Mutating an antibody Fv against ThiS

The target was the sulfur carrier protein ThiS from Acidobacteriota.

Target sequence: MPLTLVLNGQPRTFDTLSQPVSLDLVVVELGLKGDRVAVEHNGVIVPRSAWAQTSVTADDRLEVVHFVGGGSQS

Starting Fv, numbered sequentially along each chain: VH: QVQLVQSGAEVKKPGASVKVSCKASGYTFTDYYIEWVRQAPRQGLEWMGEIDPEDGETRLNQKFKDRVTMTRDTSTSTVYMELSSLRSEDTAVYYCARNGEKLPLAYWGQGTLVTVSS VL: DIVMTQTPLSLSVTPGQPASISCRSSQSLLDTLGVQLLYWYLHKPGQPPQLLIYEASNRASGVPDRFSGSGSGTDFTLKISRVEAEDVGVYYCMQGQDFPDTFGGGTKVEIK

All structures and binding effects here are computed predictions, not experimental findings.

The short version for trial 1, heavy R59H with light L33S+F99L: binding was predicted to worsen. Light Leu33 had nestled against target Leu7, Leu32, Val64 and His66, a largely hydrophobic patch that a small, polar serine would cover poorly. Light Phe99 had rested on target Lys33 and Arg36, and heavy Arg59 had formed a salt bridge with target Asp35. The variant could not be placed reliably, and the starting design remained the incumbent, the best so far.

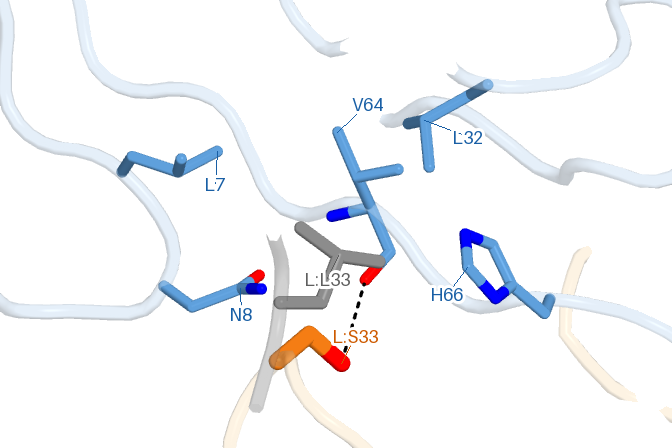
Light L33S near target Leu7, Leu32, Val64 and His66, with the old side chain gray, the new one orange and target residues blue. Each close-up shows one of several predicted models, with close polar atoms joined by dashes; a bond that most other predictions lack is treated as absent in the text.

Trial 2 put heavy N99G+E101K+K102G into the Fv, giving a poorer predicted binder than the incumbent. Heavy Asn99 had leaned on target Val68, heavy Glu101 had shared a backbone hydrogen bond with that valine, and heavy Lys102 had only grazed the target. No dependable bound structure emerged, so the cause stayed unclear.

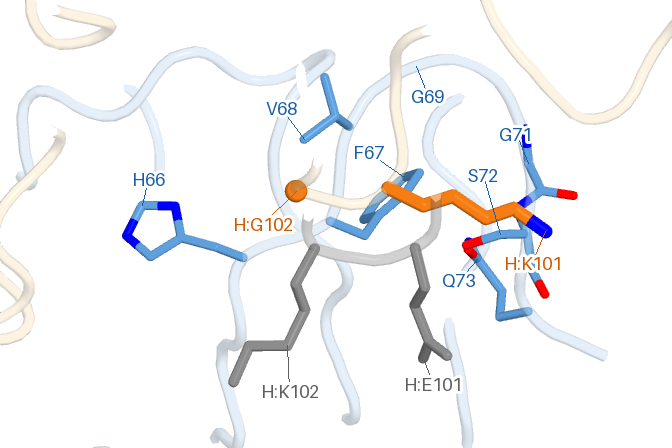
Heavy E101K+K102G, overlaid on the earlier pose, near target His66, Phe67 and Val68.

With heavy Y33E and light D98I introduced in trial 3, predicted affinity held roughly steady. Heavy Tyr33 had touched target Asp35 and Gly70 and hydrogen-bonded to target Arg48, whereas the glutamate merely put a like charge near that aspartate. Light position 98 skimmed target Lys33 either way, and light Phe99 gained contact with target Asp35. The contacts did not readily explain why the exchange cost so little. The incumbent stayed.

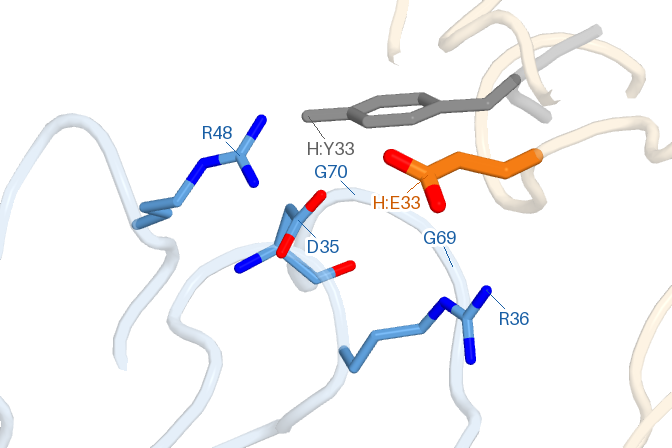
Heavy Y33E beside target Asp35, Arg48 and Gly70.

For trial 4, heavy D31S with light F99W, the prediction was far better binding. Light Trp99 kept the contacts with target Lys33 and Arg36 and also reached target Asp35. A broad aromatic ring plausibly suits the long, positively charged side chains of lysine and arginine. Heavy Ser31 made a backbone hydrogen bond with target Gly70, which the aspartate had only brushed. Elsewhere, light Asp98 gained a backbone hydrogen bond to target Lys33, and light Thr32 switched its hydrogen bond from target Leu30 to Arg12. Neither mutation was tested alone, and both passed into the new incumbent.

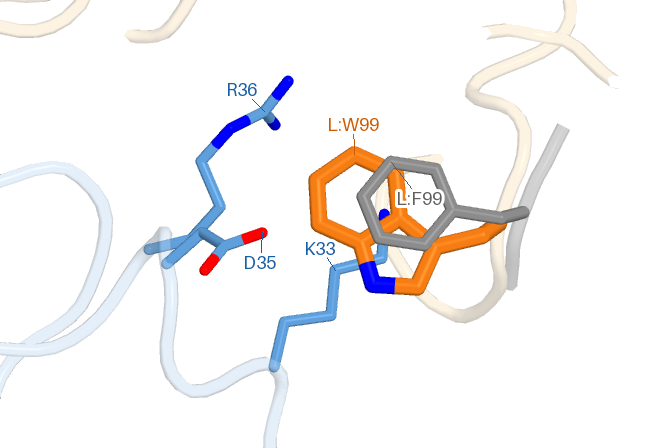
Light F99W with target Lys33, Asp35 and Arg36.

Heavy Y32T+K102Y+L103K and light L37S, in trial 5, made a binder expected to trail the incumbent. Heavy Tyr32 had lain against target Gly69 and light Leu37 against target His66, and their smaller replacements largely gave up that packing. Heavy Tyr102 touched target His66 but lacked the backbone hydrogen bond that lysine had made there in the incumbent, while heavy Lys103 found no lasting partner. Thinner coverage of this stretch may have been the cost.

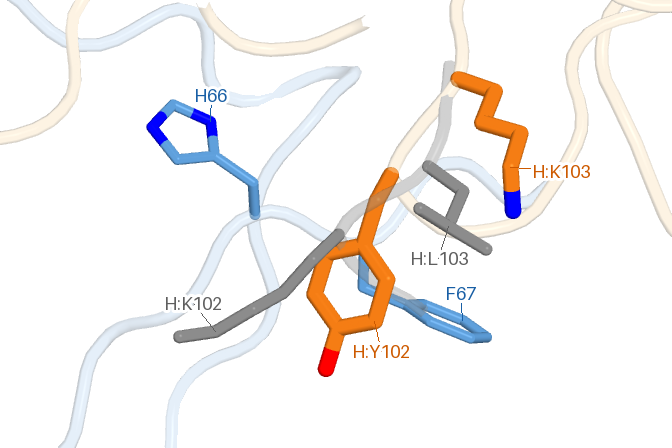
Heavy K102Y+L103K near target His66 and Phe67.

When trial 6 introduced heavy D52R+R59L, modelled affinity fell. Heavy Asp52 had paired with target Arg48, and the new arginine set positive charge against positive charge. Heavy Leu59, being uncharged, could not keep the salt bridge to target Asp35. Heavy Glu57 picked up a bridge to target Arg48, but apparently this did not make up for the losses.

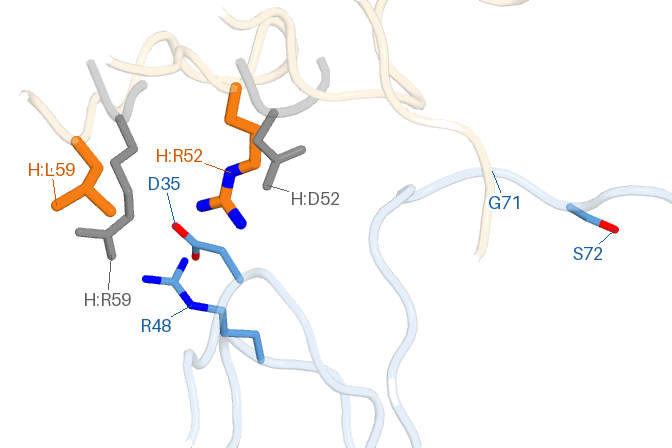
Heavy D52R+R59L beside target Asp35 and Arg48.

The verdict on trial 7, light L37V+E55Q+D98G: far worse predicted binding. Light Leu37 had packed against target His66, light Glu55 had hardly reached it, and light Asp98 had made a backbone hydrogen bond to target Lys33. Valine's shorter reach or glycine's flexibility could have disturbed these contacts, but there was no trustworthy pose in which to check.

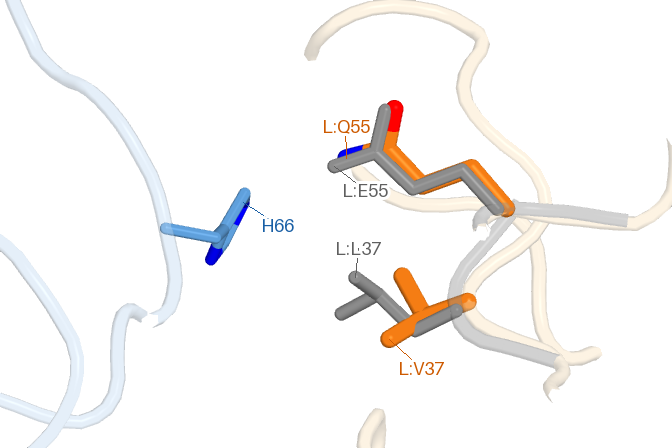
Light L37V+E55Q, superimposed on the earlier pose, near target His66.

In trial 8, heavy E50Q+N99M with light D31Q gave a binder computed to be far poorer than the incumbent. Heavy Glu50 had bridged to target Arg36, despite lying near the like-charged target Asp35, and light Asp31 had hydrogen-bonded to target His66. Heavy Asn99 had made only glancing contact. The variant's placement was uncertain, though neutralizing the acids was a plausible cause, since glutamine cannot form a salt bridge.

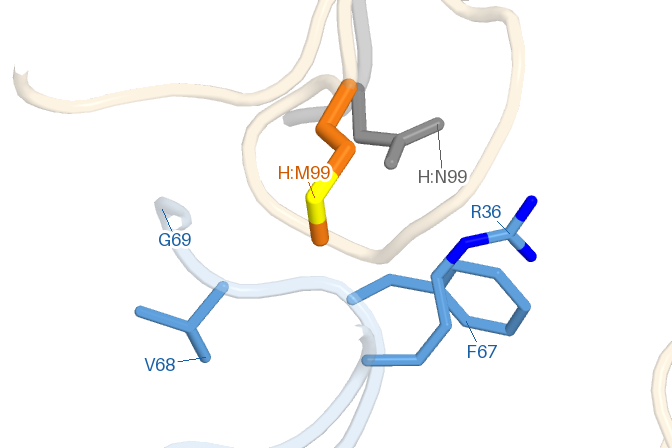
Heavy N99M, overlaid on the earlier pose, among target Arg36, Phe67 and Val68.

With heavy Y32A and light V35L+Y39M in place for trial 9, predicted affinity dropped sharply. Heavy Tyr32 had covered target Gly69 and light Tyr39 had met target Phe67, but neither replacement held a stable contact. Light Leu35, though larger than valine, only grazed target His66, and light Leu33 also lost its packing on that histidine. The tyrosine rings may have supplied flat surfaces that alanine and methionine could not.

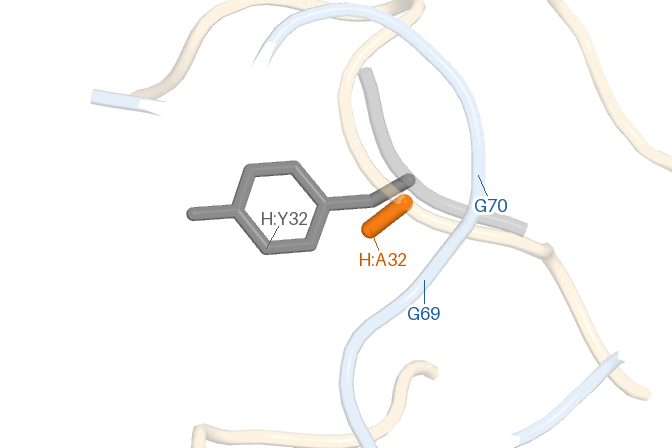
Heavy Y32A near target Gly69 and Gly70.

The short version for trial 10, heavy D52F with light D98S+D101L: much weaker binding was expected. Light Asp101 had formed salt bridges with target Lys33 and Arg36, heavy Asp52 had done so with target Arg48, and light Asp98 had made its backbone bond to target Lys33. No reliable complex was obtained, but hydrophobic replacements would presumably deprive these basic residues of countercharges.

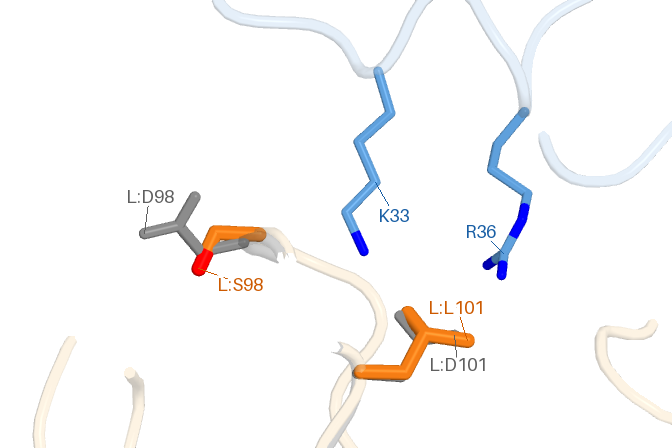
Light D98S+D101L, laid over the earlier pose, beside target Lys33 and Arg36.

Heavy Y33F and light T32E, in trial 11, yielded a far poorer predicted binder than the incumbent. Lacking the hydroxyl, heavy Phe33 lost hydrogen bonds to target Asp35 and Arg48, though it packed against both. Light Glu32 traded threonine's hydrogen bonds to target Arg12 for a salt bridge, and kept contact with target Leu30 but not target Leu32. Since trial 3 had replaced heavy Tyr33 at little net cost, suspicion leaned toward the charged glutamate beside those leucines.

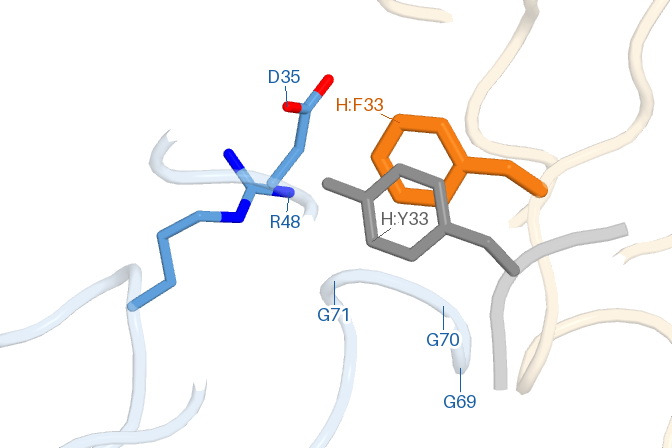
Heavy Y33F with target Asp35, Arg48 and Gly70.

Once trial 12 introduced heavy Y33F+L103A+L105F, computed affinity rose. Here heavy Phe33 lay against target Asp35, Gly70 and Gly71 and made a backbone hydrogen bond with target Gly69. Heavy Ala103 only brushed target Val68, and heavy Phe105 had no persistent target contact, so any effect of theirs was probably through loop shape. Heavy Glu54, Asn99 and Glu101 gained packing against target Ser72, Val68 and Phe67, respectively, while heavy Arg59 lost its salt bridge. All three mutations entered the incumbent, with the credit unresolved.

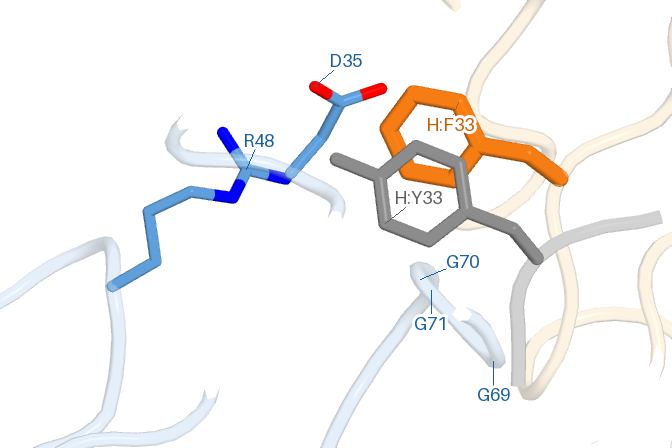
Heavy Y33F alongside target Asp35, Gly69, Gly70 and Gly71.

For trial 13, heavy T30N+D52L with light W99E, the prediction was worse binding. Heavy Leu52 forfeited the salt bridge to target Arg48. Light Glu99 scarcely reached target Lys33, whereas tryptophan had covered both it and target Arg36, suggesting that a ring served this spot better than an opposite charge. Heavy position 30 was peripheral before and after. Heavy Arg59 regained its bridge to target Asp35 without rescuing the variant.

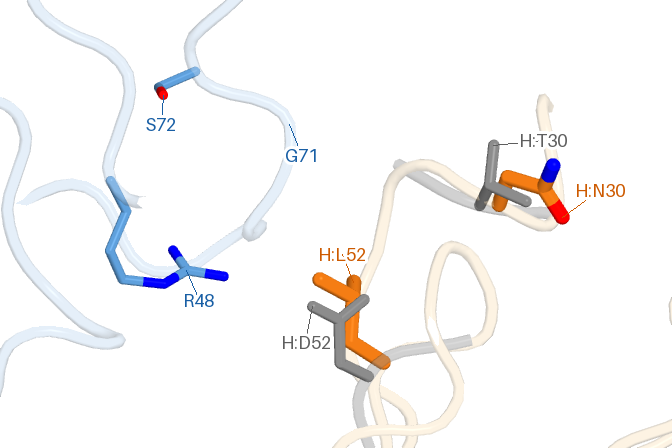
Heavy T30N+D52L near target Arg48, Gly71 and Ser72.

Trial 14 placed heavy E101D and light L33K+L37H in a binder modelled as far inferior to the incumbent. Light Leu33 had sat on target Leu7, Leu32 and Val64, where burying a lysine would probably be costly. Light Leu37 had contacted target His66, and heavy Glu101 had engaged target Phe67 and Val68. The new contacts could not be determined with confidence.

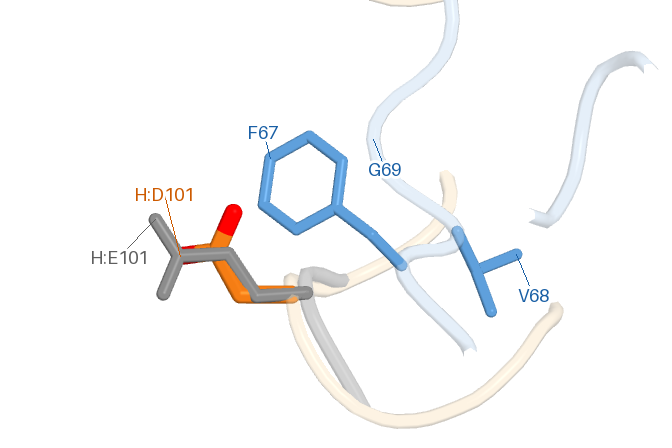
Heavy E101D, superimposed on the earlier pose, by target Phe67, Val68 and Gly69.

With heavy E50W and light E55Y+Q97D+W99Q introduced in trial 15, expected affinity fell steeply. Target Arg36 had been held by a salt bridge from heavy Glu50 and by the ring of light Trp99, and both side chains were now gone. Light Glu55 and Gln97 had made only marginal contact. Losing hold of that arginine was a reasonable explanation, though no convincing pose was available to support it.

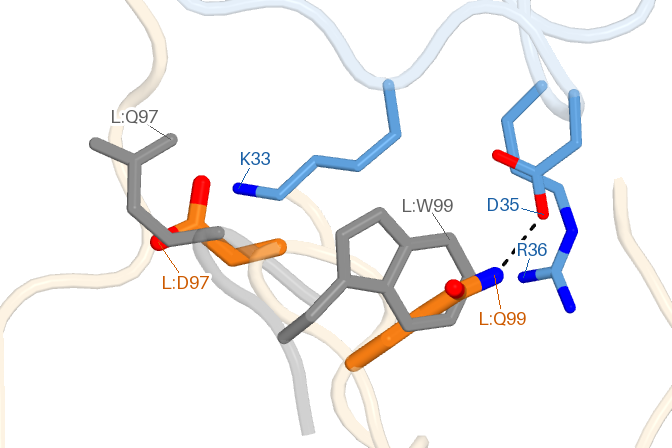
Light Q97D+W99Q with target Lys33, Asp35 and Arg36.

The verdict on trial 16, heavy N99G+E101N with light T32S+Q97L: better predicted binding. Heavy Asn101 preserved the packing against target Phe67 and the backbone bond to target Val68, so neither seemed to need a charge. Heavy Gly99 eased away from that valine as heavy Tyr32 gained contact with it. Light Ser32 stayed against target Leu30 and hydrogen-bonded to its backbone instead of to target Arg12, while light Leu97 only skimmed the target. These modest shifts did not clearly explain the gain. All four mutations were kept.

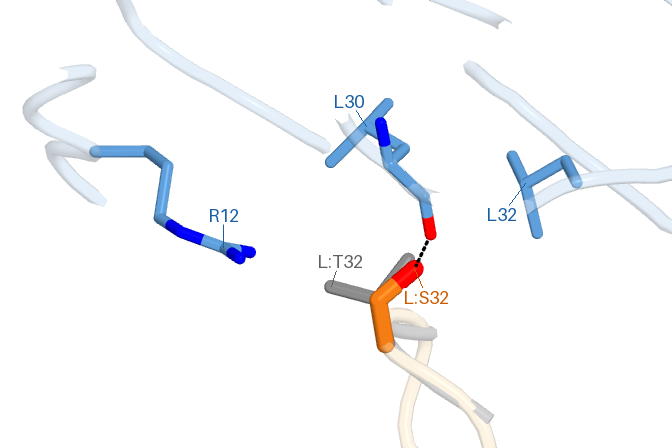
Light T32S near target Arg12, Leu30 and Leu32.

That variant was the best overall. It carried heavy D31S+Y33F+N99G+E101N+L103A+L105F and light T32S+Q97L+F99W, had a confidently modelled interface, and was predicted to bind far better than the starting design.

Final Fv: VH: QVQLVQSGAEVKKPGASVKVSCKASGYTFTSYFIEWVRQAPRQGLEWMGEIDPEDGETRLNQKFKDRVTMTRDTSTSTVYMELSSLRSEDTAVYYCARGGNKAPFAYWGQGTLVTVSS VL: DIVMTQTPLSLSVTPGQPASISCRSSQSLLDSLGVQLLYWYLHKPGQPPQLLIYEASNRASGVPDRFSGSGSGTDFTLKISRVEAEDVGVYYCMQGLDWPDTFGGGTKVEIK

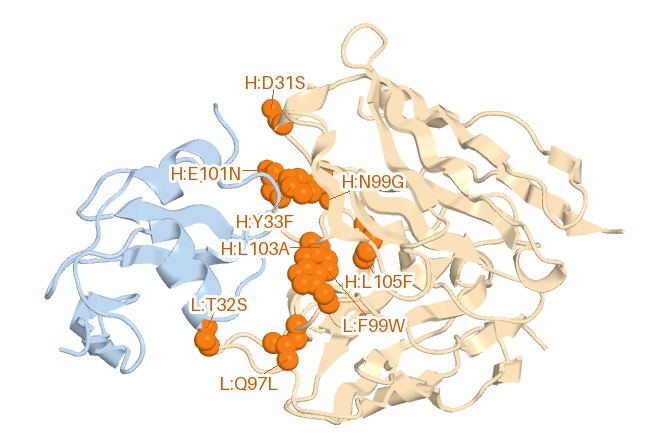
The whole final complex, with the target pale blue, the binder pale orange and side chains that differ from the start as orange spheres.

Because mutations always came in groups, the preferences at single positions remain inferences. The predictions favored acidic side chains facing the target's basic residues: heavy Asp52 for target Arg48, heavy Glu50 for target Arg36, and light Asp101 for target Lys33 and Arg36. They also favored an aromatic ring against that last pair, with tryptophan at light 99 in the best designs.

Elsewhere they favored light Leu33 on target Leu7, Leu32 and Val64, and aliphatic light Val35 and Leu37 around target His66, with light Asp31 supplying a hydrogen bond. Heavy Tyr32 suited target Val68 and Gly69, while heavy 101 contributed a backbone bond to that valine. Heavy 33 accepted phenylalanine, and light 32 did best as a small serine or threonine. The changes to avoid, by these predictions, were neutralizing or reversing the salt-bridging acids, making light 33 or 37 polar, lengthening light 32 to glutamate, and stripping the rings from heavy 32 or light 99.